Engineer: The target is the large ribosomal subunit protein uL23 from Chloroflexota, and the binder is a small helical protein.
Target sequence: MNPYQVVIRPIITEKSAIAAEQGQYTFLVDERANKVEIAEAVSYIFDVDVIKVRVQNRSPKFGRWGRKRVKRQSAQKKAIVTLPAGQRIEAFEGV
Starting binder, our first reference: MHEELSEEEKREERERLMELAMLLEISVFILGREIIRLLESGDPEDIEEAKKLARRAIRIAERIAEIVKMIIALQ

The predicted pose of the binder on its target:
């Protein structure tokens, strides 16, 4: 899977920025991607090593209660990626 | 009823790719400042570290170029 299809966007919020200080970085990822694919994509894009990936599937659907859903992506998968000490994605930290 | 990427979907895809590129651009900027700081020390160990950071910045810049090509392909 193309790395830029695996990693959809960074999730940069006050909470995720605090986690980044602990070496944990949060991304929205393709729902089809497994932990290995996510680790490889993040490593490639950001030139880092990944030691752990934790995944959360968001519950997309029954929301709207399931009525007019959708046809497109409805599930949103979030990944929290842990880097080894000494490595970081510089832009997640404030200056 | 749009079965293919609509103009709105293309715009959203360009925006997400730009967000990734911006993150990488900020990383390159921060790396550049650290490289200069290390080189200004003149210590041989710091010069070797500056070289490592420079190689990382180059790889990140290559990823930025890849993203830009994808954005251009979306128009």
Structures and binding effects here are all computed by models, and none is an experimental finding.
Round one pairs S27Y in binder helix 1 with I60R in helix 2. S27 sits near target I89, E90 and A91, and I60 near target F46 and D47, both without firm contact. What happens?

Analyst: The pair is predicted to be strongly harmful, so the reference stays. Y27 does hydrogen-bond to the backbone of target R88 and pack on E90, while R60 packs on F46 and D47, bonds to the backbone of F46 and forms a salt bridge with D47. Elsewhere, binder E19, L23 and L31 each lose some packing. Perhaps the added bulk costs more than the new contacts return.

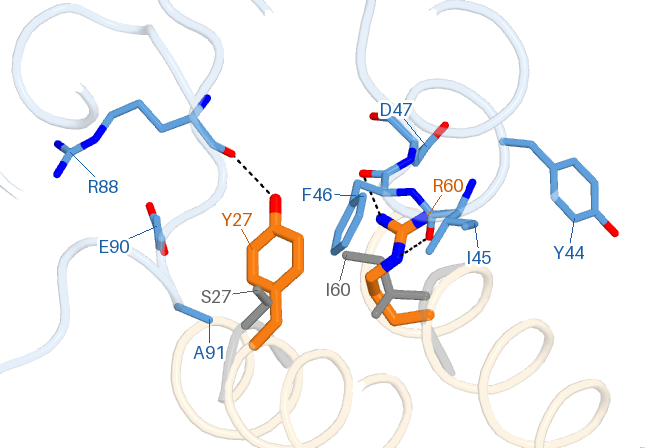
S27Y and I60R near target F46, D47, R88 and E90, with the old side chains gray, the new ones orange and the target's residues blue. Throughout, dashed lines are the polar contacts of just the one model drawn; the text counts only contacts that most of the models share.

Engineer: Next, R16L and L31V, both in helix 1. The R16 side chain hydrogen-bonds to the backbone of target Y4, V7 and I8 and packs on I8. L31 packs on target E90.

Analyst: By the score this is far inferior, and the reference is unchanged. The model finds no dependable arrangement, so there are no new contacts to read. Leucine cannot hydrogen-bond through its side chain as R16 does, which may matter, but the smaller V31 could also contribute.

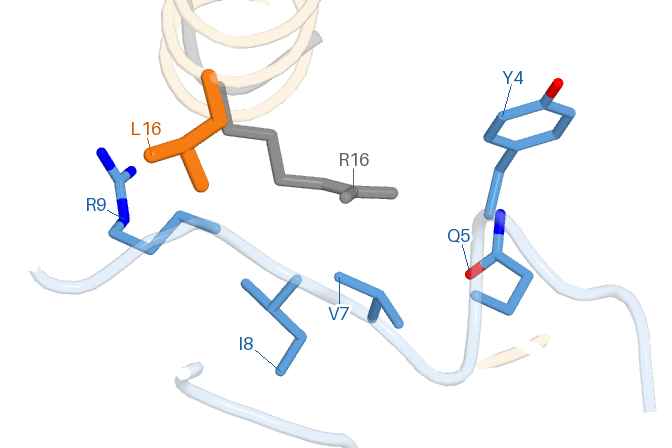
R16L laid onto the earlier design's pose, with target Y4, V7, I8 and R9.

Engineer: What if the arginines become lysines: R16K, with R56K in helix 2? R56 hydrogen-bonds to the backbone of target F46, D47 and R88, packs on D47, and forms salt bridges with D47 and E90.

Analyst: That is predicted to be harmless, with the score about level, so the reference is kept. K16 still packs on target I8 but drops the backbone bonds. K56 holds the salt bridge with E90, the bond to the R88 backbone and the packing on D47. Keeping the positive charge at both positions is the likely reason so little changes.

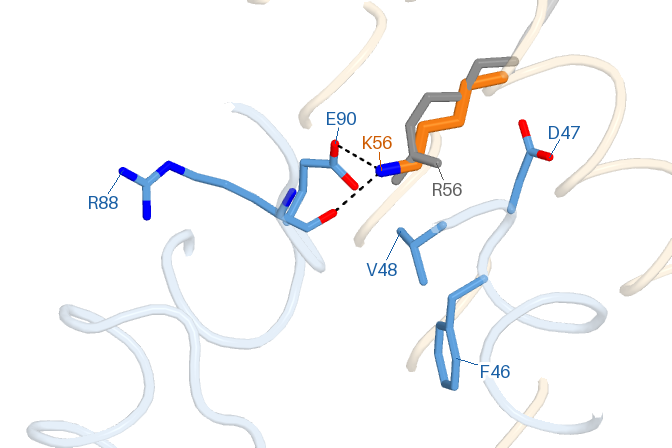
R56K with target F46, D47, R88 and E90.

Engineer: Now E19H in helix 1 with R56Q. E19 forms a salt bridge with target R9 and packs on P10; R56 has the contacts just described.

Analyst: The mutations together are strongly harmful in the prediction, and the reference stands. H19 has no lasting contact with the target. Q56 keeps a bond to the F46 backbone and packing on D47, but neither salt bridge. Glutamine is neutral, so the lost attraction to target D47 and E90 may be to blame, though the change at 19 is not separated from it.

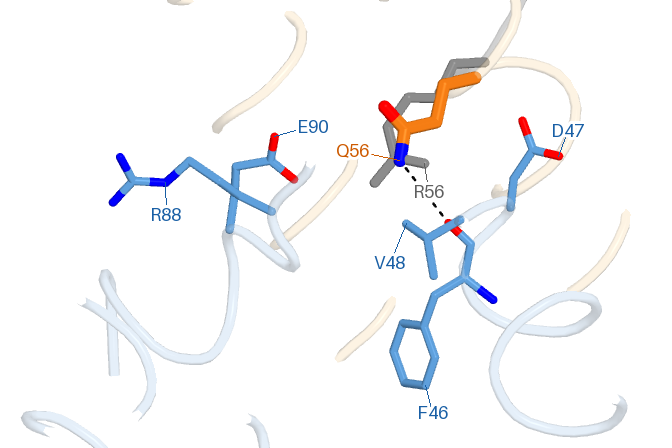
R56Q with target F46, D47, R88 and E90.

Engineer: Round five tries E19D and R63Y. R63, in helix 2, uses its side chain to bond to the backbone of target Y44 and packs on Y44 and I45, while its own backbone bonds to target Y4.

Analyst: Far inferior by the score; the reference does not move. No trustworthy pose emerges for the variant. Tyrosine lacks arginine's positive charge, a plausible cause, but D19 is also shorter than E19, and the two effects cannot be told apart.

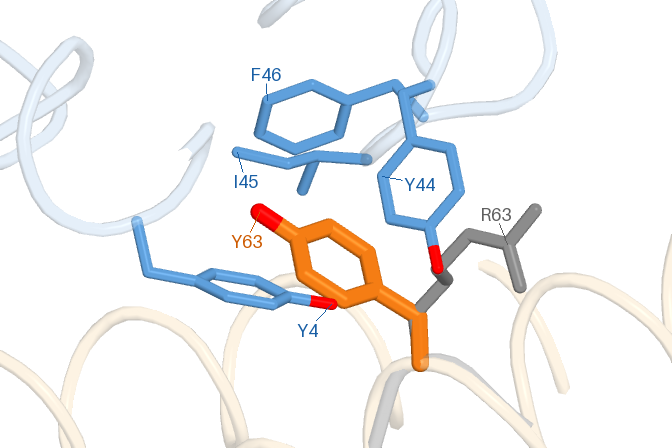
R63Y laid onto the earlier design's pose, with target Y4, Y44, I45 and F46.

Engineer: The same two positions again, now E19R and R63K. E19 still has its salt bridge with target R9, and R63 its contacts with Y4, Y44 and I45.

Analyst: This pair is predicted to be helpful, and it becomes the new reference. K63 keeps its bond to the Y44 backbone and its packing on Y44, but loses I45 and the backbone bond to Y4. R19 makes no lasting contact, and R56 no longer packs on D47. K63 preserves the charge, yet these contacts do not explain why the design improves.

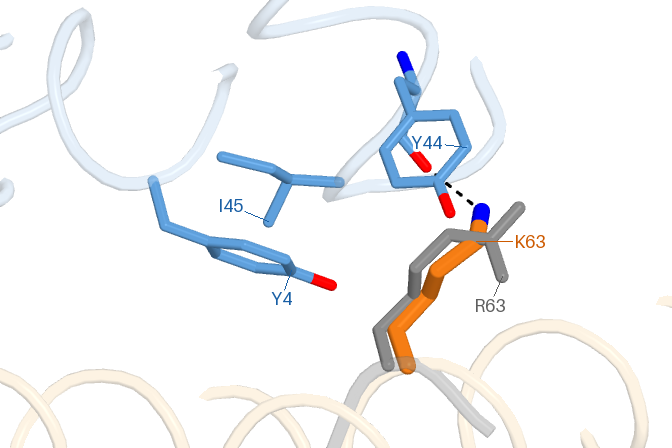
R63K with target Y4, Y44 and I45.

Engineer: On that new reference, L20I and L23S, both in helix 1. L20 packs on target Y4, and L23 packs on P10, F46, A91 and F92.

Analyst: The result is strongly harmful by prediction, so the reference carries on. The modelled complex is too uncertain to give contacts. Serine is small and polar where L23 filled a greasy pocket, which is a likely cause, with L20I as a possible partner in the loss.

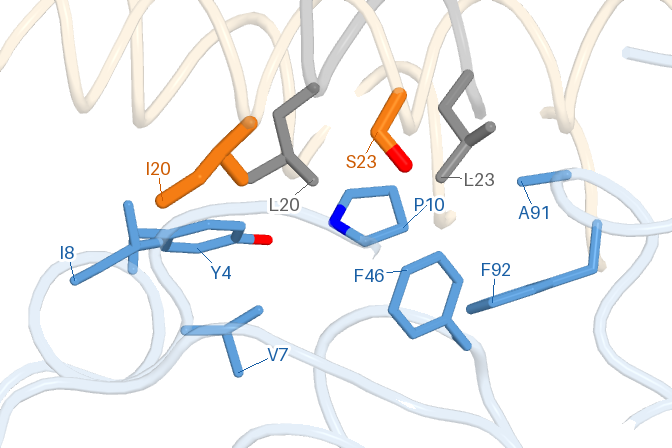
L20I and L23S with target Y4, P10, F46, A91 and F92.

Engineer: Then L23M with R56V. L23 fills that same pocket, and R56 bonds to the backbone of target F46, D47 and R88, with salt bridges to D47 and E90.

Analyst: Much inferior by the score, and rejected. Again the model gives no reliable pose. Methionine is still greasy, whereas valine removes the charge that faced target D47 and E90, so the change at 56 is the easier one to suspect. The pair does not prove it.

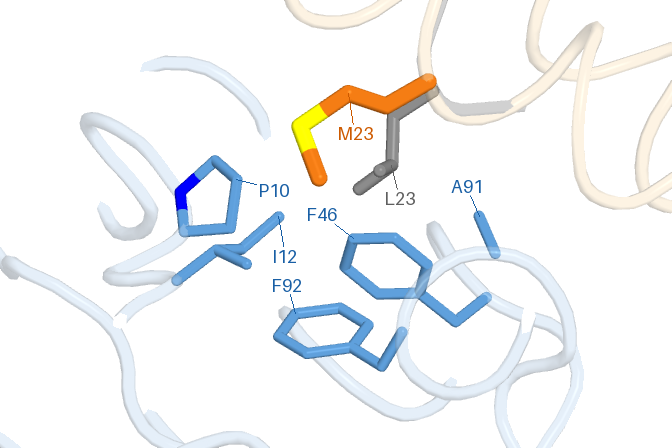
L23M laid onto the earlier design's pose, with target P10, I12, F46, A91 and F92.

Engineer: Would more bulk help at 20? This round is L20F with I26L, both in helix 1. L20 packs on target Y4, and I26 on A91.

Analyst: It is predicted to be harmful, by a plain margin rather than a large one, and the reference remains. F20 reaches target Y4, V7, I8, I45 and F46, and L26 still packs on A91. However, binder L24 loses I45 and E66 loses its packing on Y4. The larger ring may be disturbing its neighbours.

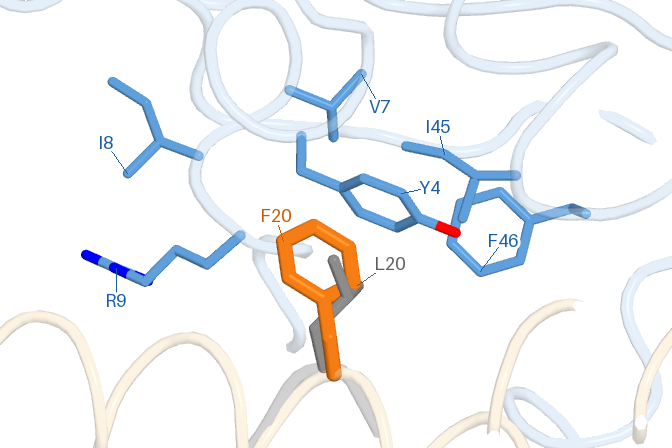
L20F with target Y4, V7, I8, I45 and F46.

Engineer: Round ten is R16E and L23H. R16 bonds to the backbone of target Y4, V7 and I8, and L23 sits in the greasy pocket formed by P10, F46, A91 and F92.

Analyst: Strongly harmful, according to the prediction, with the reference retained. The pose cannot be trusted, so contacts are not available. One mutation reverses a charge and the other puts a polar ring among greasy residues. Either could plausibly hurt, and nothing here separates them.

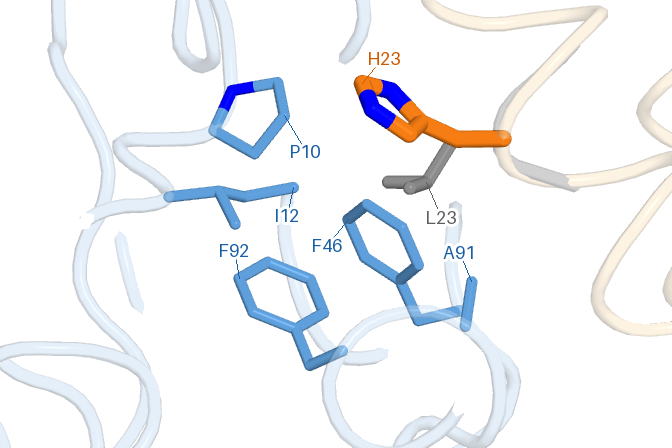
L23H laid onto the earlier design's pose, with target P10, I12, F46, A91 and F92.

Engineer: A different ring at 23, then: L23F, with E66D in helix 2. E66 hydrogen-bonds to target Y4 and Y44 and packs on both.

Analyst: Superior by the score, so both mutations are carried forward in a new reference. F23 keeps all of L23's contacts and adds target I12. D66 still bonds to Y44 and packs on Y4, but gives up the bond to Y4 and the packing on Y44. L20 also loses its packing on Y4. A large, greasy ring probably suits this pocket, though E66D may share the credit.

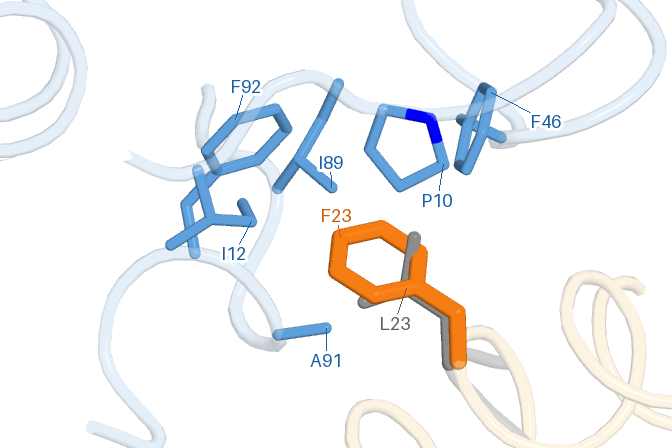
L23F with target P10, I12, F46, A91 and F92.

Engineer: From this reference, R56F and K63E, both in helix 2. R56 still has its backbone bonds and its salt bridges with target D47 and E90; K63 bonds to the Y44 backbone and packs on Y44 and I45.

Analyst: The prediction is strongly harmful, and the reference holds. No clear binding arrangement comes out of the model. Both mutations remove a positive charge, and K63E replaces it with a negative one, which is the likeliest problem.

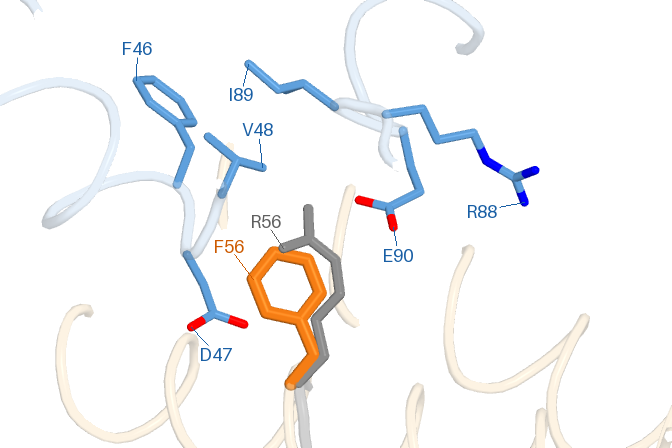
R56F laid onto the earlier design's pose, with target F46, D47, R88 and E90.

Engineer: Now L31R in helix 1 with I60F in helix 2. L31 packs on target E90, and I60 lies close to F46, D47 and E90 without firm contact.

Analyst: Far inferior, so it is dropped, even though the new residues find partners. R31 packs on E90 and forms a salt bridge with it, F60 packs on F46 and D47, and F23 adds I89. Meanwhile R56 loses its salt bridge with E90 and its bond to the R88 backbone. Perhaps R31 competes with R56 for the same negative charge.

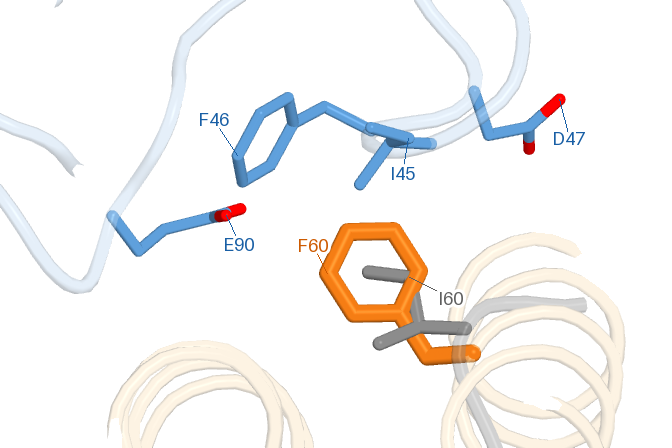
I60F with target I45, F46, D47 and E90.

Engineer: The opposite charge at 31: L31E, paired with R56M. L31 packs on target E90, and R56 forms salt bridges with D47 and E90.

Analyst: This is predicted to be strongly harmful and leaves the reference alone. The variant has no dependable pose. E31 would bring a negative charge towards target E90 while R56M removes a positive one, so unfavourable charge is a reasonable suspicion for both.

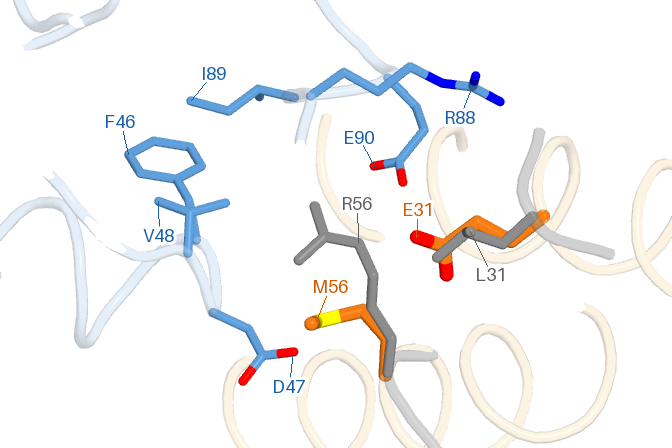
L31E and R56M laid onto the earlier design's pose, with target D47, R88 and E90.

Engineer: Round fifteen is L20M and L31K. L20 is now only near target Y4, V7, P10 and F46, and L31 packs on E90.

Analyst: Inferior by the score, plainly but not drastically; the reference survives. M20 packs on Y4, K31 packs on E90 with a salt bridge, and F23 gains I89. Against that, S27 loses its bond to the A91 backbone, and R56 its bonds to the backbone of F46 and R88. A second positive charge near E90 may be unsettling R56.

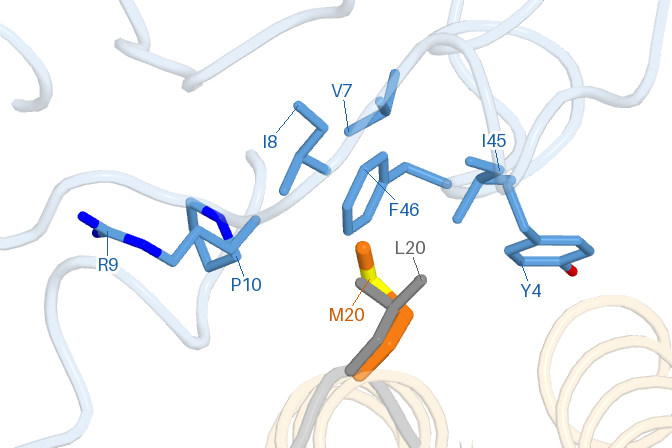
L20M with target Y4, V7, P10, I45 and F46.

Engineer: And L24K in helix 1 with K63Q? L24 packs on target I45 and F46, while K63 bonds to the Y44 backbone and packs on Y44 and I45.

Analyst: The pair is strongly harmful in the prediction, and the reference stays put. The model cannot place this variant with confidence. A charged lysine is a poor match for the greasy I45 and F46, and Q63 is neutral where K63 was positive. Both losses are plausible, and neither is isolated.

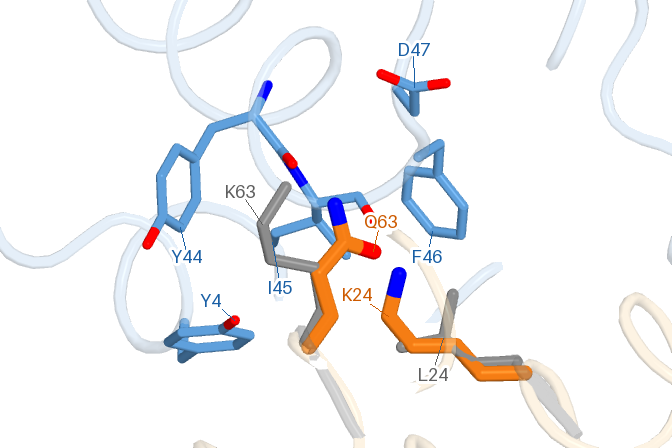
L24K and K63Q laid onto the earlier design's pose, with target Y44, I45 and F46.

Engineer: Next comes I30K in helix 1 with R56M. I30 packs on target E90, and R56 has its usual bonds and salt bridges.

Analyst: Far inferior by the score, so the reference is untouched. K30 packs on E90 and V95 and bonds to the G94 backbone, but M56 retains only packing on D47. S27 loses its A91 backbone bond and L31 its packing on E90. Losing the charge at 56 probably outweighs what K30 gains.

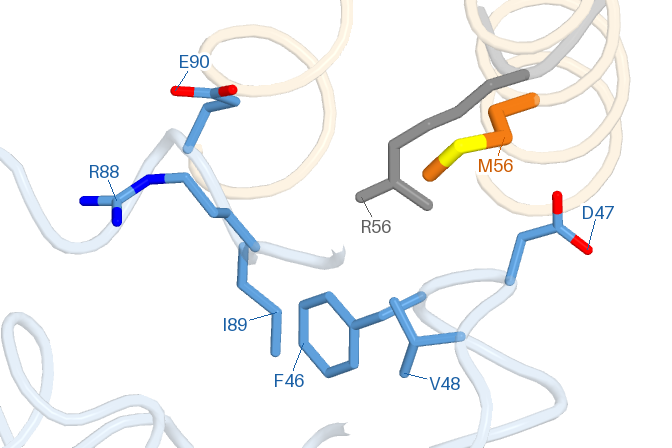
R56M with target F46, D47, R88 and E90.

Engineer: Round eighteen is I26M and S27V, neighbours in helix 1. I26 packs on target A91, and S27 hydrogen-bonds to the A91 backbone.

Analyst: Harmless, by prediction: the score is about the same, and the reference is kept. M26 still packs on A91, and V27 trades its hydrogen bond for packing on E90. F23 gains I89 and I30 gains A91, while R56 swaps its salt bridge with D47 for packing. These small gains and losses may roughly cancel.

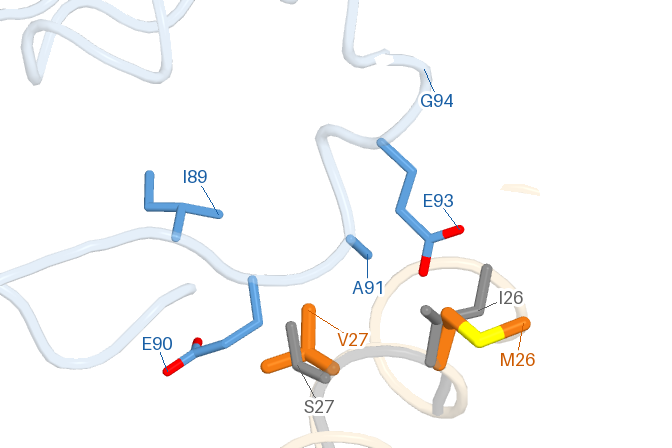
I26M and S27V with target I89, E90, A91 and G94.

Engineer: Which design is the overall best?

Analyst: The reference set in round eleven, which carries E19R, R63K, L23F and E66D. By the score it is far superior to the starting design, and its predicted interface is confident.
Final binder sequence: MHEELSEEEKREERERLMRLAMFLEISVFILGREIIRLLESGDPEDIEEAKKLARRAIRIAEKIADIVKMIIALQ

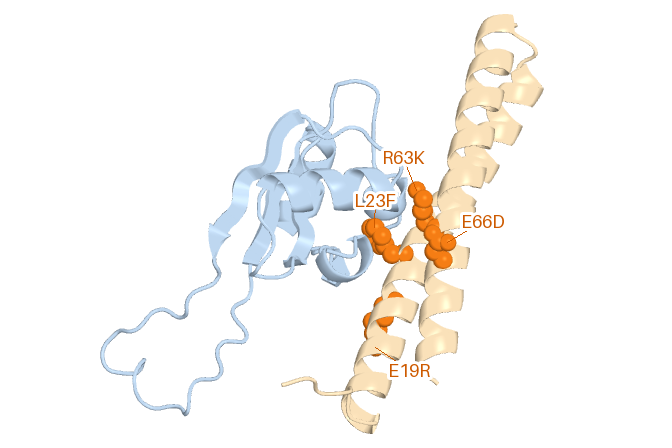
The whole final complex, with the target pale blue, the binder pale orange and the side chains that differ from the start shown as orange spheres.

Engineer: So what does this target want from a binder?

Analyst: The predictions favor a greasy centre on helix 1 flanked by positive charges. At 23, a large greasy side chain fits the pocket of target P10, I12, F46, A91 and F92. Phenylalanine is in a winning pair, while serine, histidine and methionine all sit in losing ones. Leucine at 24 covers I45 and F46, and lysine there appears in a poor pair.

Position 56 needs a positive charge facing target D47 and E90. Lysine is tolerated there, but glutamine, valine, phenylalanine and methionine all come with large losses. Position 63 also favors a positive side chain, with lysine in a winning pair and tyrosine, glutamate and glutamine in losing ones. At 16, arginine or lysine is acceptable, whereas leucine and glutamate accompany heavy losses.

Leucine is the safest choice at 20 and 31, since every replacement tried there belongs to a worse pair, even when it gains contacts. Bulky or charged replacements at 60 also look risky, and so does tyrosine at 27, although valine there seems harmless. Aspartate at 66 and arginine at 19 are in the best design, but their own shares of the gain are unknown.

The broader lesson is to avoid judging a mutation by its new contacts alone, because several variants gain them and still score worse. Every round changes two residues at once, so these preferences remain inferences until single mutations separate them.